# Mutating a minibinder against a Ruminococcus DUF3846 protein

The target is a DUF3846 domain-containing protein from Ruminococcus sp.

Target sequence: MNSEQFALLRIPSYGRMQMIPLTEKDVSERMLAGLLETDVTERMRVPAVPDSFPPDAVLCYFIDARGGERELPVNFIGTCFYHTGCPIYGDLILAICAQDSDLAAISGFTAEQYQTLADWLTEQFGSYLDRPENLS

Starting binder: SRMAELIEIIRKYRRIINFLAEHIKKATDPEERAGLTGLLYYMLRKLKEAIEEAPGSPTEEEDEAFYREMVAFAEGQ

Here is the predicted structure of the unmutated complex.
Amino acid sequence: MNSEQFALLRIPSYGRMQMIPLTEKDVSERMLAGLLETDVTERMRVPAVPDSFPPDAVLCYFIDARGGERELPVNFIGTCFYHTGCPIYGDLILAICAQDSDLAAISGFTAEQYQTLADWLTEQFGSYLDRPENLS
Amino acid sequence: SRMAELIEIIRKYRRIINFLAEHIKKATDPEERAGLTGLLYYMLRKLKEAIEEAPGSPTEEEDEAFYREMVAFAEGQ
């Protein structure tokens, strides 16, 4: 049975992955800005997605666009995801975008998609995710 | 061209790997060091895959030498 509940996945710079439950599928940029405690977010396409994700899904992450300027802690998982050679600073939030565009609609994950993504991240980054702060 | 793209991808991976290595050297918490070393192994796998996709690259010998050096560094952690 497919869940009617939706969620976002947060990867903090410190601590374990967090599920952010949603009351509806649709996600606004204002909600993301609030979650990241910033006025300005930046969205980036995740170039590698789990094989079991639908082929038309565009996985994106959202960060504080001023995270480096604000001297937020390095996000090492995000830095490895981005593949640009530049550090990512602060927490990041994963979501589905309708297309690879800054204007695309943003949606949360179904429970099944969330679990698939969380399992995939654990498989990719498990040693880092098992730090004491990430186990609590 | 595809070769030019792969050279740029390899360059980006090498920058991330150097960044991780510097943070591993500075880490004082053994569990933080172990976690960062795990991420270093992840990035080394990505680098190796990219190098293998670019046979005959003008930087191939340098990239392979970098890879081996960083594997040795990671294994010393």

Every structure and outcome here comes from a computer prediction, and none is a laboratory measurement.

## Variant 1: Thr15 and Leu19

With threonine in place of Arg15 and leucine in place of Phe19, both on the binder's first helix, predicted affinity falls. Arg15 originally hydrogen-bonds to the backbone of the target's Thr84, while Phe19 rests against its Val74, Phe76 and Pro87. The variant has no reliable pose, but either shorter side chain might fail to reach its partners.

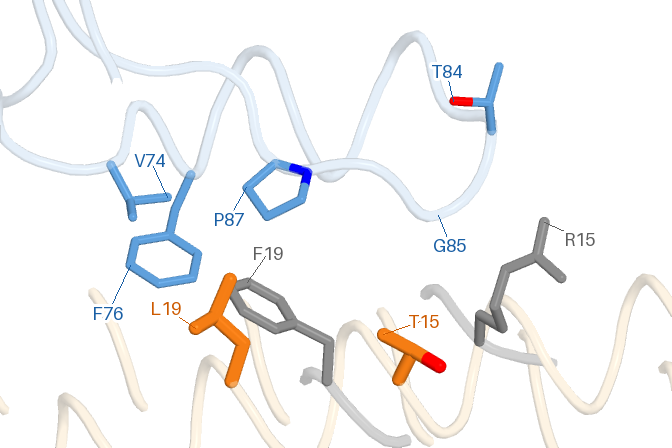
Positions 15 and 19 near the target's Phe76, Thr84 and Pro87, with old side chains in gray, new ones in orange and target residues in blue. Dashes in these pictures mark polar contacts in a single prediction; the text follows the consensus of the predictions, so the two can differ.

## Variant 2: Gln16 and Trp39

Glutamine in place of Ile16 and tryptophan in place of Leu39 make a far poorer predicted binder. Ile16 sits against the target's Gly85, and Leu39, on the second helix, nestles among its Phe76, Phe125 and Tyr128. Tryptophan may crowd those rings, though with two mutations and no dependable pose the cause is open.

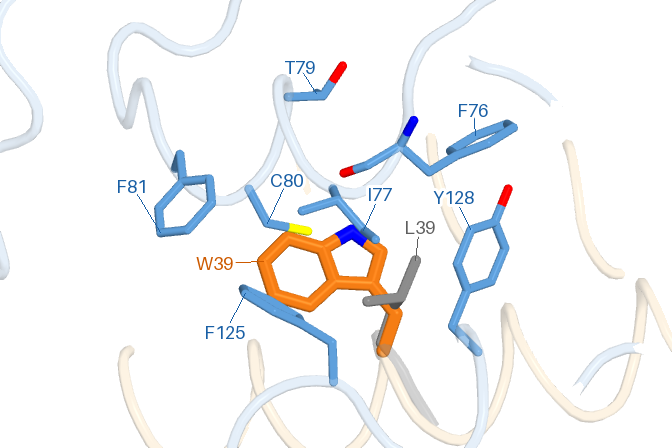
Trp39 laid onto the earlier pose, near the target's Phe76, Phe125 and Tyr128.

## Variant 3: Asn20

Asparagine in place of Leu20 lowers predicted affinity sharply. The leucine meets the target's Phe76, and a small polar amide is probably a poor partner for that ring. The model cannot place this variant with confidence.

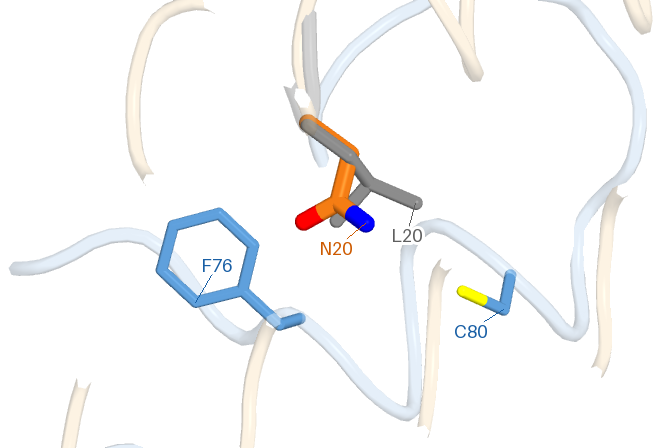
Asn20 laid onto the earlier pose, beside the target's Phe76 and Cys80.

## Variant 4: Leu16

With leucine in place of Ile16, the design is predicted to bind much more weakly, and its pose is uncertain. The two residues are isomers, but isoleucine branches closer to the backbone. Shape therefore seems to matter next to the target's Gly85.

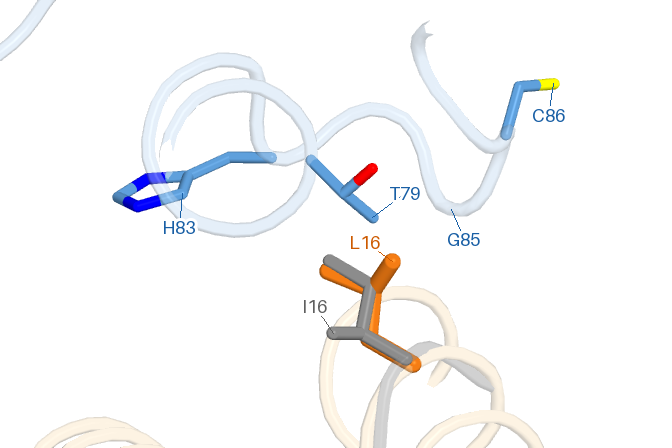
Leu16 laid onto the earlier pose, near the target's Thr79, His83 and Gly85.

## Variant 5: Asp32 and His39

The predicted effect of aspartate in place of Glu32 and histidine in place of Leu39 is strongly negative. No clear pose emerges. Glu32 has no consistent target contact to lose, so suspicion falls on putting polar histidine among the target's aromatic rings, although the pairing prevents a firm answer.

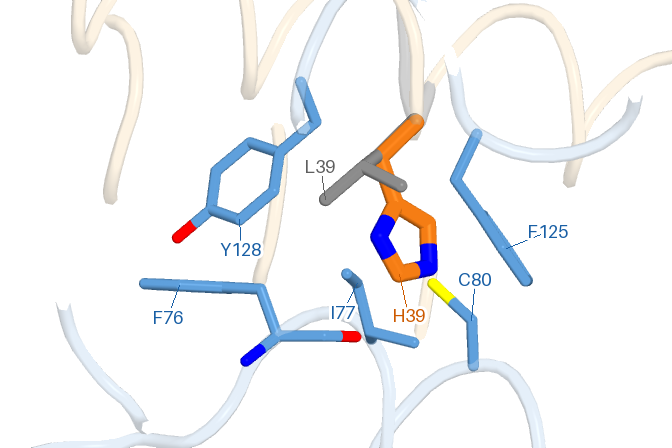
His39 laid onto the earlier pose, among the target's Phe76, Phe125 and Tyr128.

## Variant 6: Val23

Valine in place of His23 gives a much poorer predicted binder, without a trustworthy pose. His23 lies against the target's Phe76 late in the first helix. Valine's branched shape may suit this spot badly, and it is also less comfortable in helices.

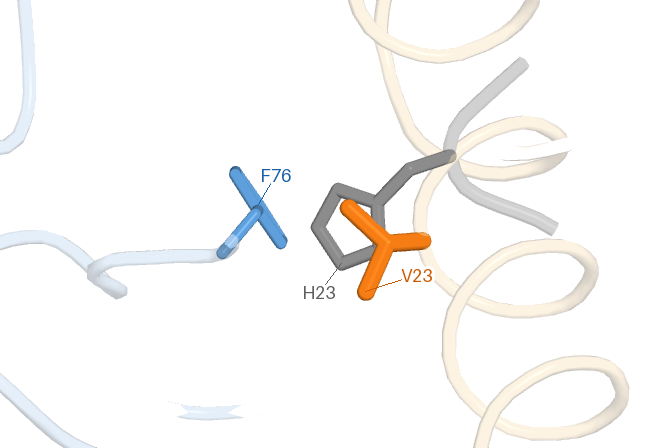
Valine in place of His23, beside the target's Phe76.

## Variant 7: Gln38

With glutamine in place of Gly38, predicted affinity rises. Glycine only grazes the target's Ser127, whereas glutamine reaches out from the second helix and hydrogen-bonds to it. That bond plausibly outweighs two losses: the binder's Arg15 and Tyr42 let go of the target's Thr84 and Gln124, respectively. This variant replaces the starting design as the baseline.

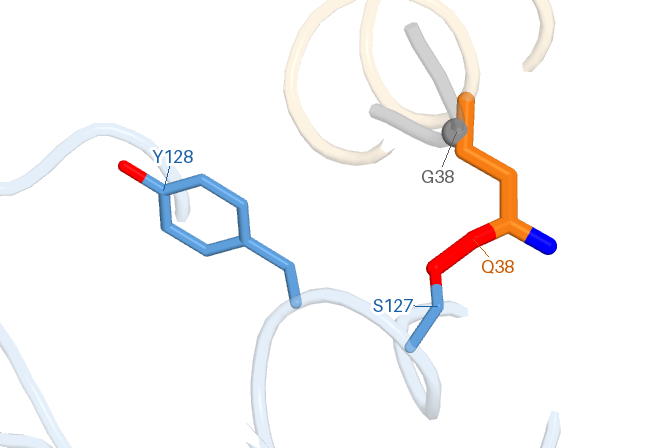
Glutamine in place of Gly38, near the target's Ser127 and Tyr128.

## Variant 8: Leu19 and Ala23

Leucine in place of Phe19 and alanine in place of His23 are predicted to weaken binding. Alanine keeps histidine's contact with the target's Phe76. Leucine, however, only skims the target's Phe76, Gly85 and Pro87, where phenylalanine sat firmly against Val74, Phe76 and Pro87. Losing the broad ring is the likelier cause, consistent with variant 1.

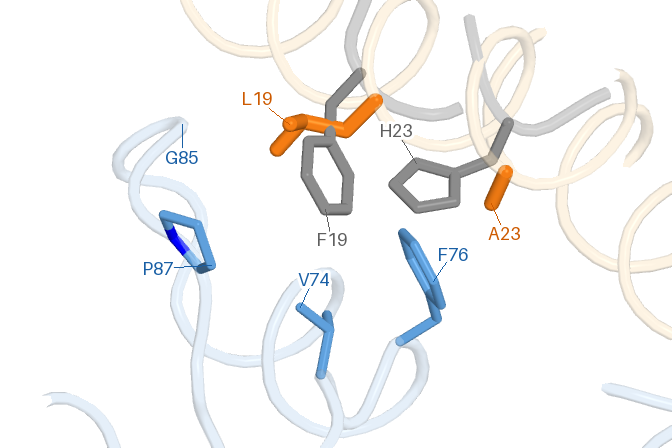
Leu19 and Ala23 facing the target's Val74, Phe76 and Pro87.

## Variant 9: Met20

Predicted affinity is lower with methionine in place of Leu20. In the baseline, leucine presses against the target's Phe76 and Cys80, but flexible methionine hardly meets either. Together with the asparagine result, this suggests a need for both hydrophobicity and a compact shape.

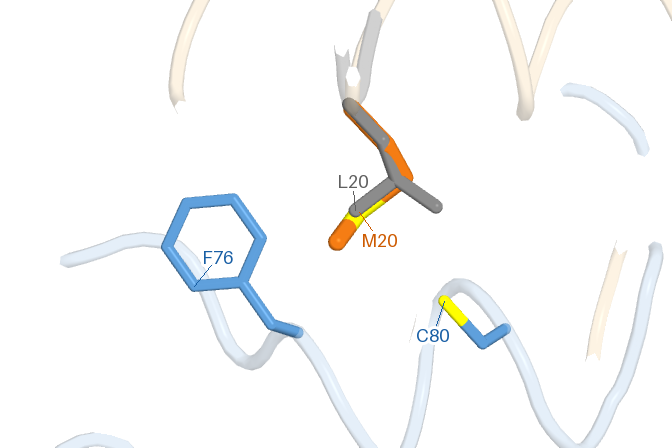
Methionine in place of Leu20, near the target's Phe76 and Cys80.

## Variant 10: Gln43 and Ala45

Glutamine in place of Met43 and alanine in place of Arg45 have a negative predicted effect. Methionine touches the target's Cys80 and His83, while glutamine keeps only Cys80. Alanine gives up arginine's faint contact with the target's Gln124. Reduced hydrophobic packing may be responsible, but contacts also come and go elsewhere, including a restored hydrogen bond from the binder's Arg15.

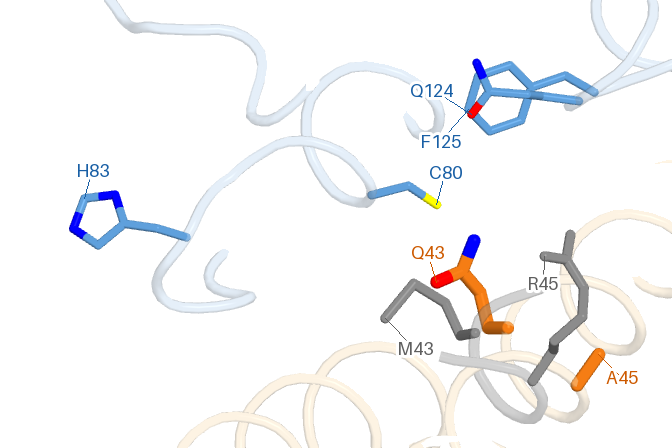
Gln43 and Ala45 with the target's Cys80, His83 and Gln124.

## Variant 11: Trp36 and Arg46

With tryptophan in place of Leu36 and arginine in place of Lys46, predicted affinity falls steeply. On the second helix, Leu36 fits against the target's Phe76 and Tyr128, and Lys46 against its His83. The bulky indole looks more disruptive than an exchange of positive residues, but there is no reliable pose to check.

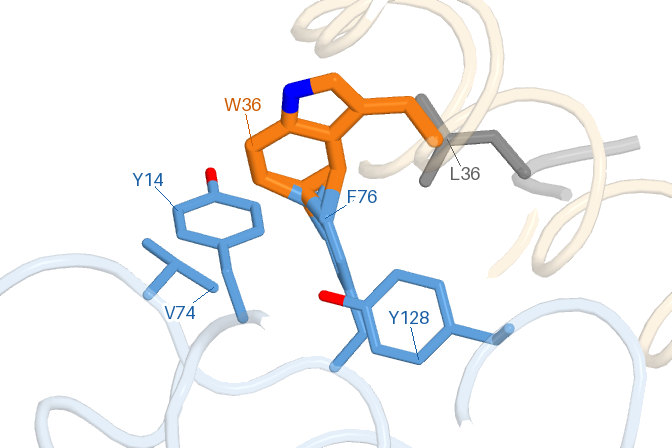
Tryptophan in place of Leu36, near the target's Phe76 and Tyr128.

## Variant 12: Gln32 and Gln36

Glutamine in place of both Glu32 and Leu36 yields a far poorer predicted binder with an unresolved pose. Glu32 only brushes the target's Arg131. The greater cost may come from replacing leucine's hydrophobic contact with the target's Phe76 and Tyr128 by a polar amide.

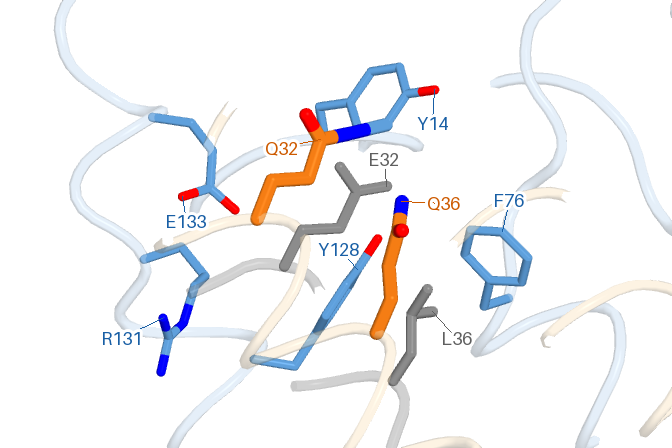
Gln32 and Gln36 near the target's Phe76, Tyr128 and Arg131.

## Variant 13: Leu12

Leucine in place of Lys12 makes predicted affinity much lower. Lysine lies along the target's loop at Gly85, and a branched hydrophobic group may fit poorly against that polar backbone. The model settles on no convincing arrangement.

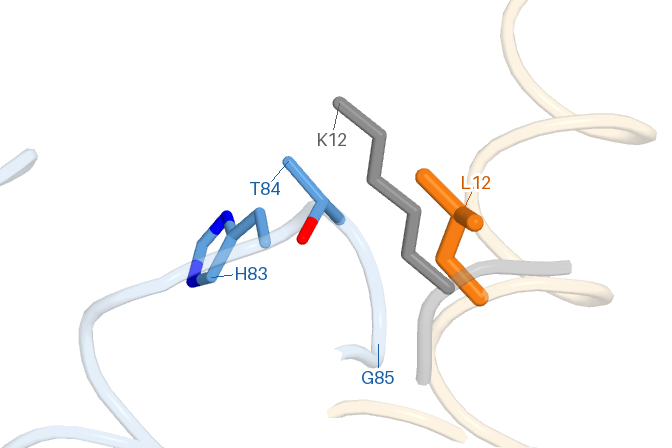
Leucine in place of Lys12, beside the target's His83, Thr84 and Gly85.

## Variant 14: Thr16 and Met32

With threonine in place of Ile16 and methionine in place of Glu32, the design is predicted to bind far more tightly. Threonine retains isoleucine's branching and its contacts with the target's Thr79 and His83, and adds hydrogen bonds to the backbone of Thr84 and Gly85. Methionine settles against the target's Tyr128 and Arg131, where glutamate made only a glancing contact with the arginine.

The binder's Arg15 also regains its hydrogen bond, though Leu20 loses the target's Phe76. Either mutation could drive the gain, and both enter the baseline.

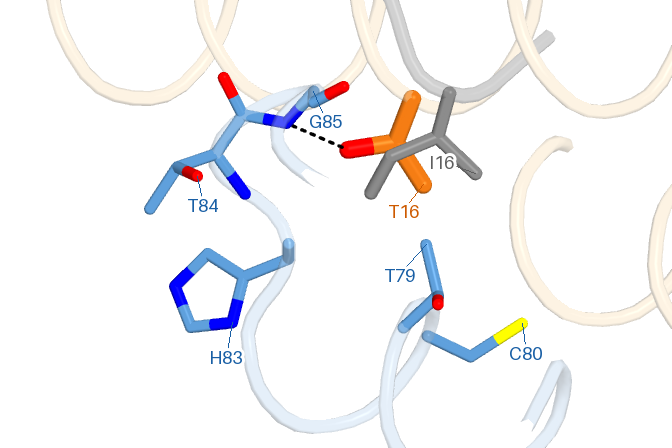
Threonine in place of Ile16, near the target's Thr79, Thr84 and Gly85.

## Variant 15: Met12 and Tyr36

Methionine in place of Lys12 and tyrosine in place of Leu36 have a strongly negative predicted effect. Methionine keeps lysine's contact with the target's Thr84 and adds His83, while tyrosine meets the same target rings as leucine. These contacts do not explain the drop. One clue is that the binder's Glu31 loses the target's Pro132 and Gln38 loses a hydrogen bond to its Gly126 backbone, hinting at a displaced second helix.

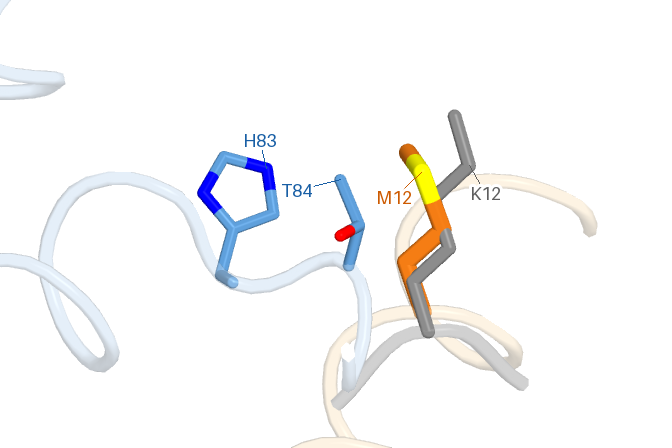
Methionine in place of Lys12, near the target's His83 and Thr84.

## Variant 16: Gly12 and Thr38

Glycine in place of Lys12 and threonine in place of Gln38 make a better predicted binder. Glycine gives up lysine's packing against the target's Thr84. Threonine keeps the contact with the target's Phe125 and a hydrogen bond to Ser127, but sheds several backbone hydrogen bonds that glutamine makes in the baseline.

Those losses leave the gain hard to explain. Smaller residues may let the helices seat better: the binder's Met32 now reaches the target's Tyr14, and its Asp29 is no longer close to the target's like-charged Glu133. This becomes the baseline.

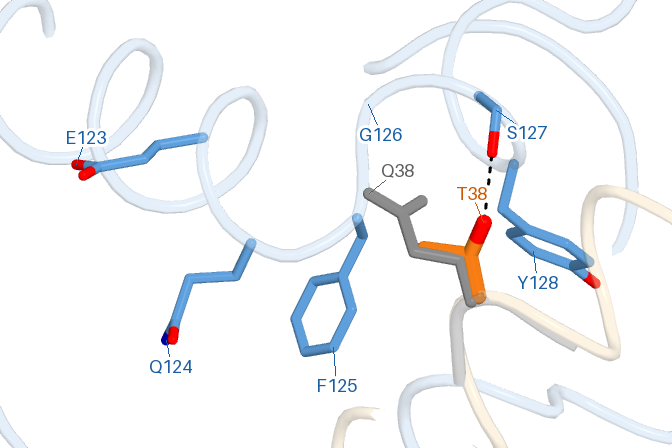
Threonine in place of Gln38, near the target's Phe125 and Ser127.

## Variant 17: Ala35

Alanine in place of Gly35 leaves predicted affinity essentially unchanged. The added methyl turns a marginal contact with the target's Tyr128 into real packing, and the binder's Leu20 regains Phe76, but Met32 loses the target's Tyr14. These changes may cancel, and the baseline keeps glycine.

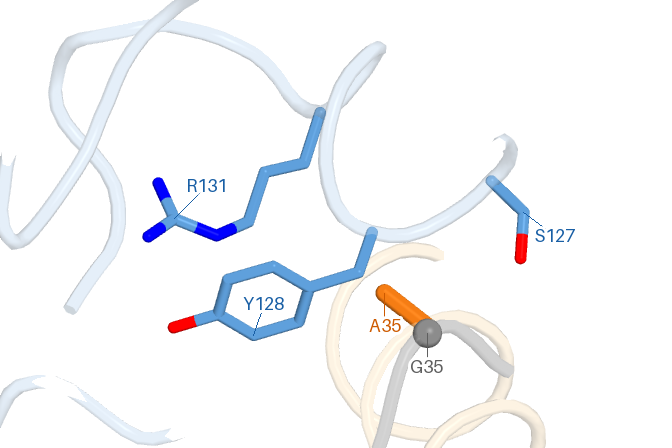
Alanine in place of Gly35, beside the target's Ser127 and Tyr128.

## Variant 18: Ile16

With isoleucine in place of Thr16, predicted affinity falls. Isoleucine touches the target's Cys80 and Gly85, but loses threonine's contact with Thr79 and cannot replace its hydrogen bond to the Gly85 backbone. This reversal isolates position 16, supporting a contribution from threonine in variant 14, probably through its hydroxyl.

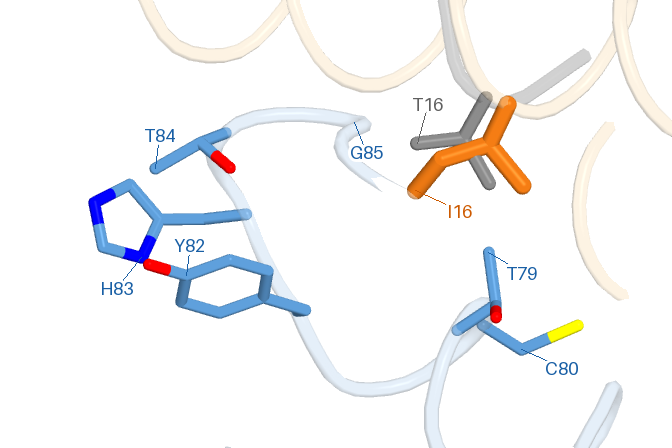
Isoleucine in place of Thr16, near the target's Thr79, Cys80 and Gly85.

## Variant 19: Arg12 and Trp13

Arginine in place of Gly12 and tryptophan in place of Tyr13 are predicted to weaken binding greatly. Arginine reaches the target's Gly85 and Cys86, and tryptophan extends tyrosine's His83 contact to Thr79 and Gly85. Meanwhile, the binder's Arg15 loses its hydrogen bond, and Thr16 and Phe19 lose the target's Thr79. The added bulk seems to shift the first helix off its seat.

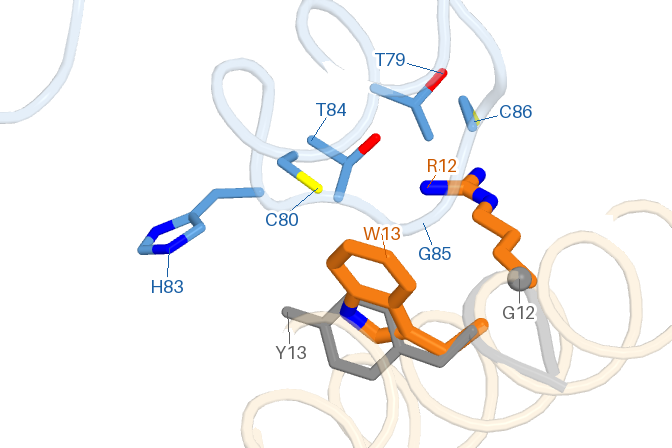
Arg12 and Trp13 near the target's His83, Gly85 and Cys86, with the old binder laid onto the new pose.

## What this target wants

The best design is variant 16, which carries Gly12, Thr16, Met32 and Thr38. Its modelled interface is confident, and its predicted affinity is far higher than the starting design's.

Final binder: SRMAELIEIIRGYRRTINFLAEHIKKATDPEMRAGLTTLLYYMLRKLKEAIEEAPGSPTEEEDEAFYREMVAFAEGQ

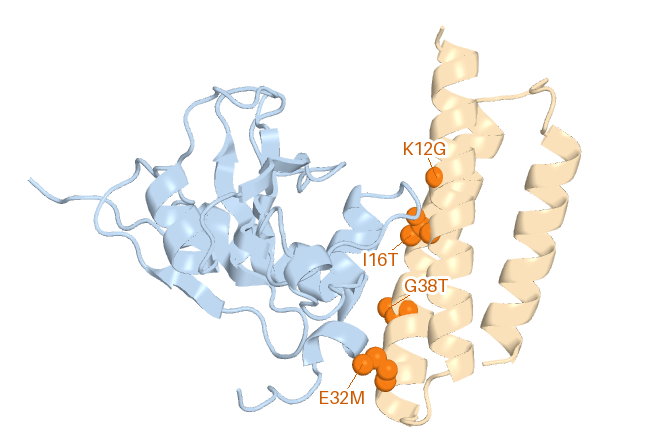
The final complex, with the target in pale blue, the binder in pale orange and side chains that differ from the start as orange spheres.

The predictions favor a closely fitted hydrophobic center around the target's Phe76, Cys80, Phe125 and Tyr128. The binder supplies a ring at Phe19, medium-sized nonpolar side chains at Leu36, Leu39 and Met43, and further packing from His23 and Tyr42. Leu20 is worth keeping too, though its contact comes and goes.

At the edges, they favor hydrogen bonds from the binder's Arg15 and Thr16 to the target's Thr84 and Gly85 backbone, and from a polar residue at position 38 to its Ser127. The binder's Tyr13 covers the target's His83, and Met32 offers a long nonpolar chain to its Tyr14 and Arg131.

The predictions disfavor leucine at positions 12 and 16 and valine at 23. Bulkier or more polar replacements at 36 and 39, and added bulk at 12 and 13, also appear best avoided, although those were tested only in pairs.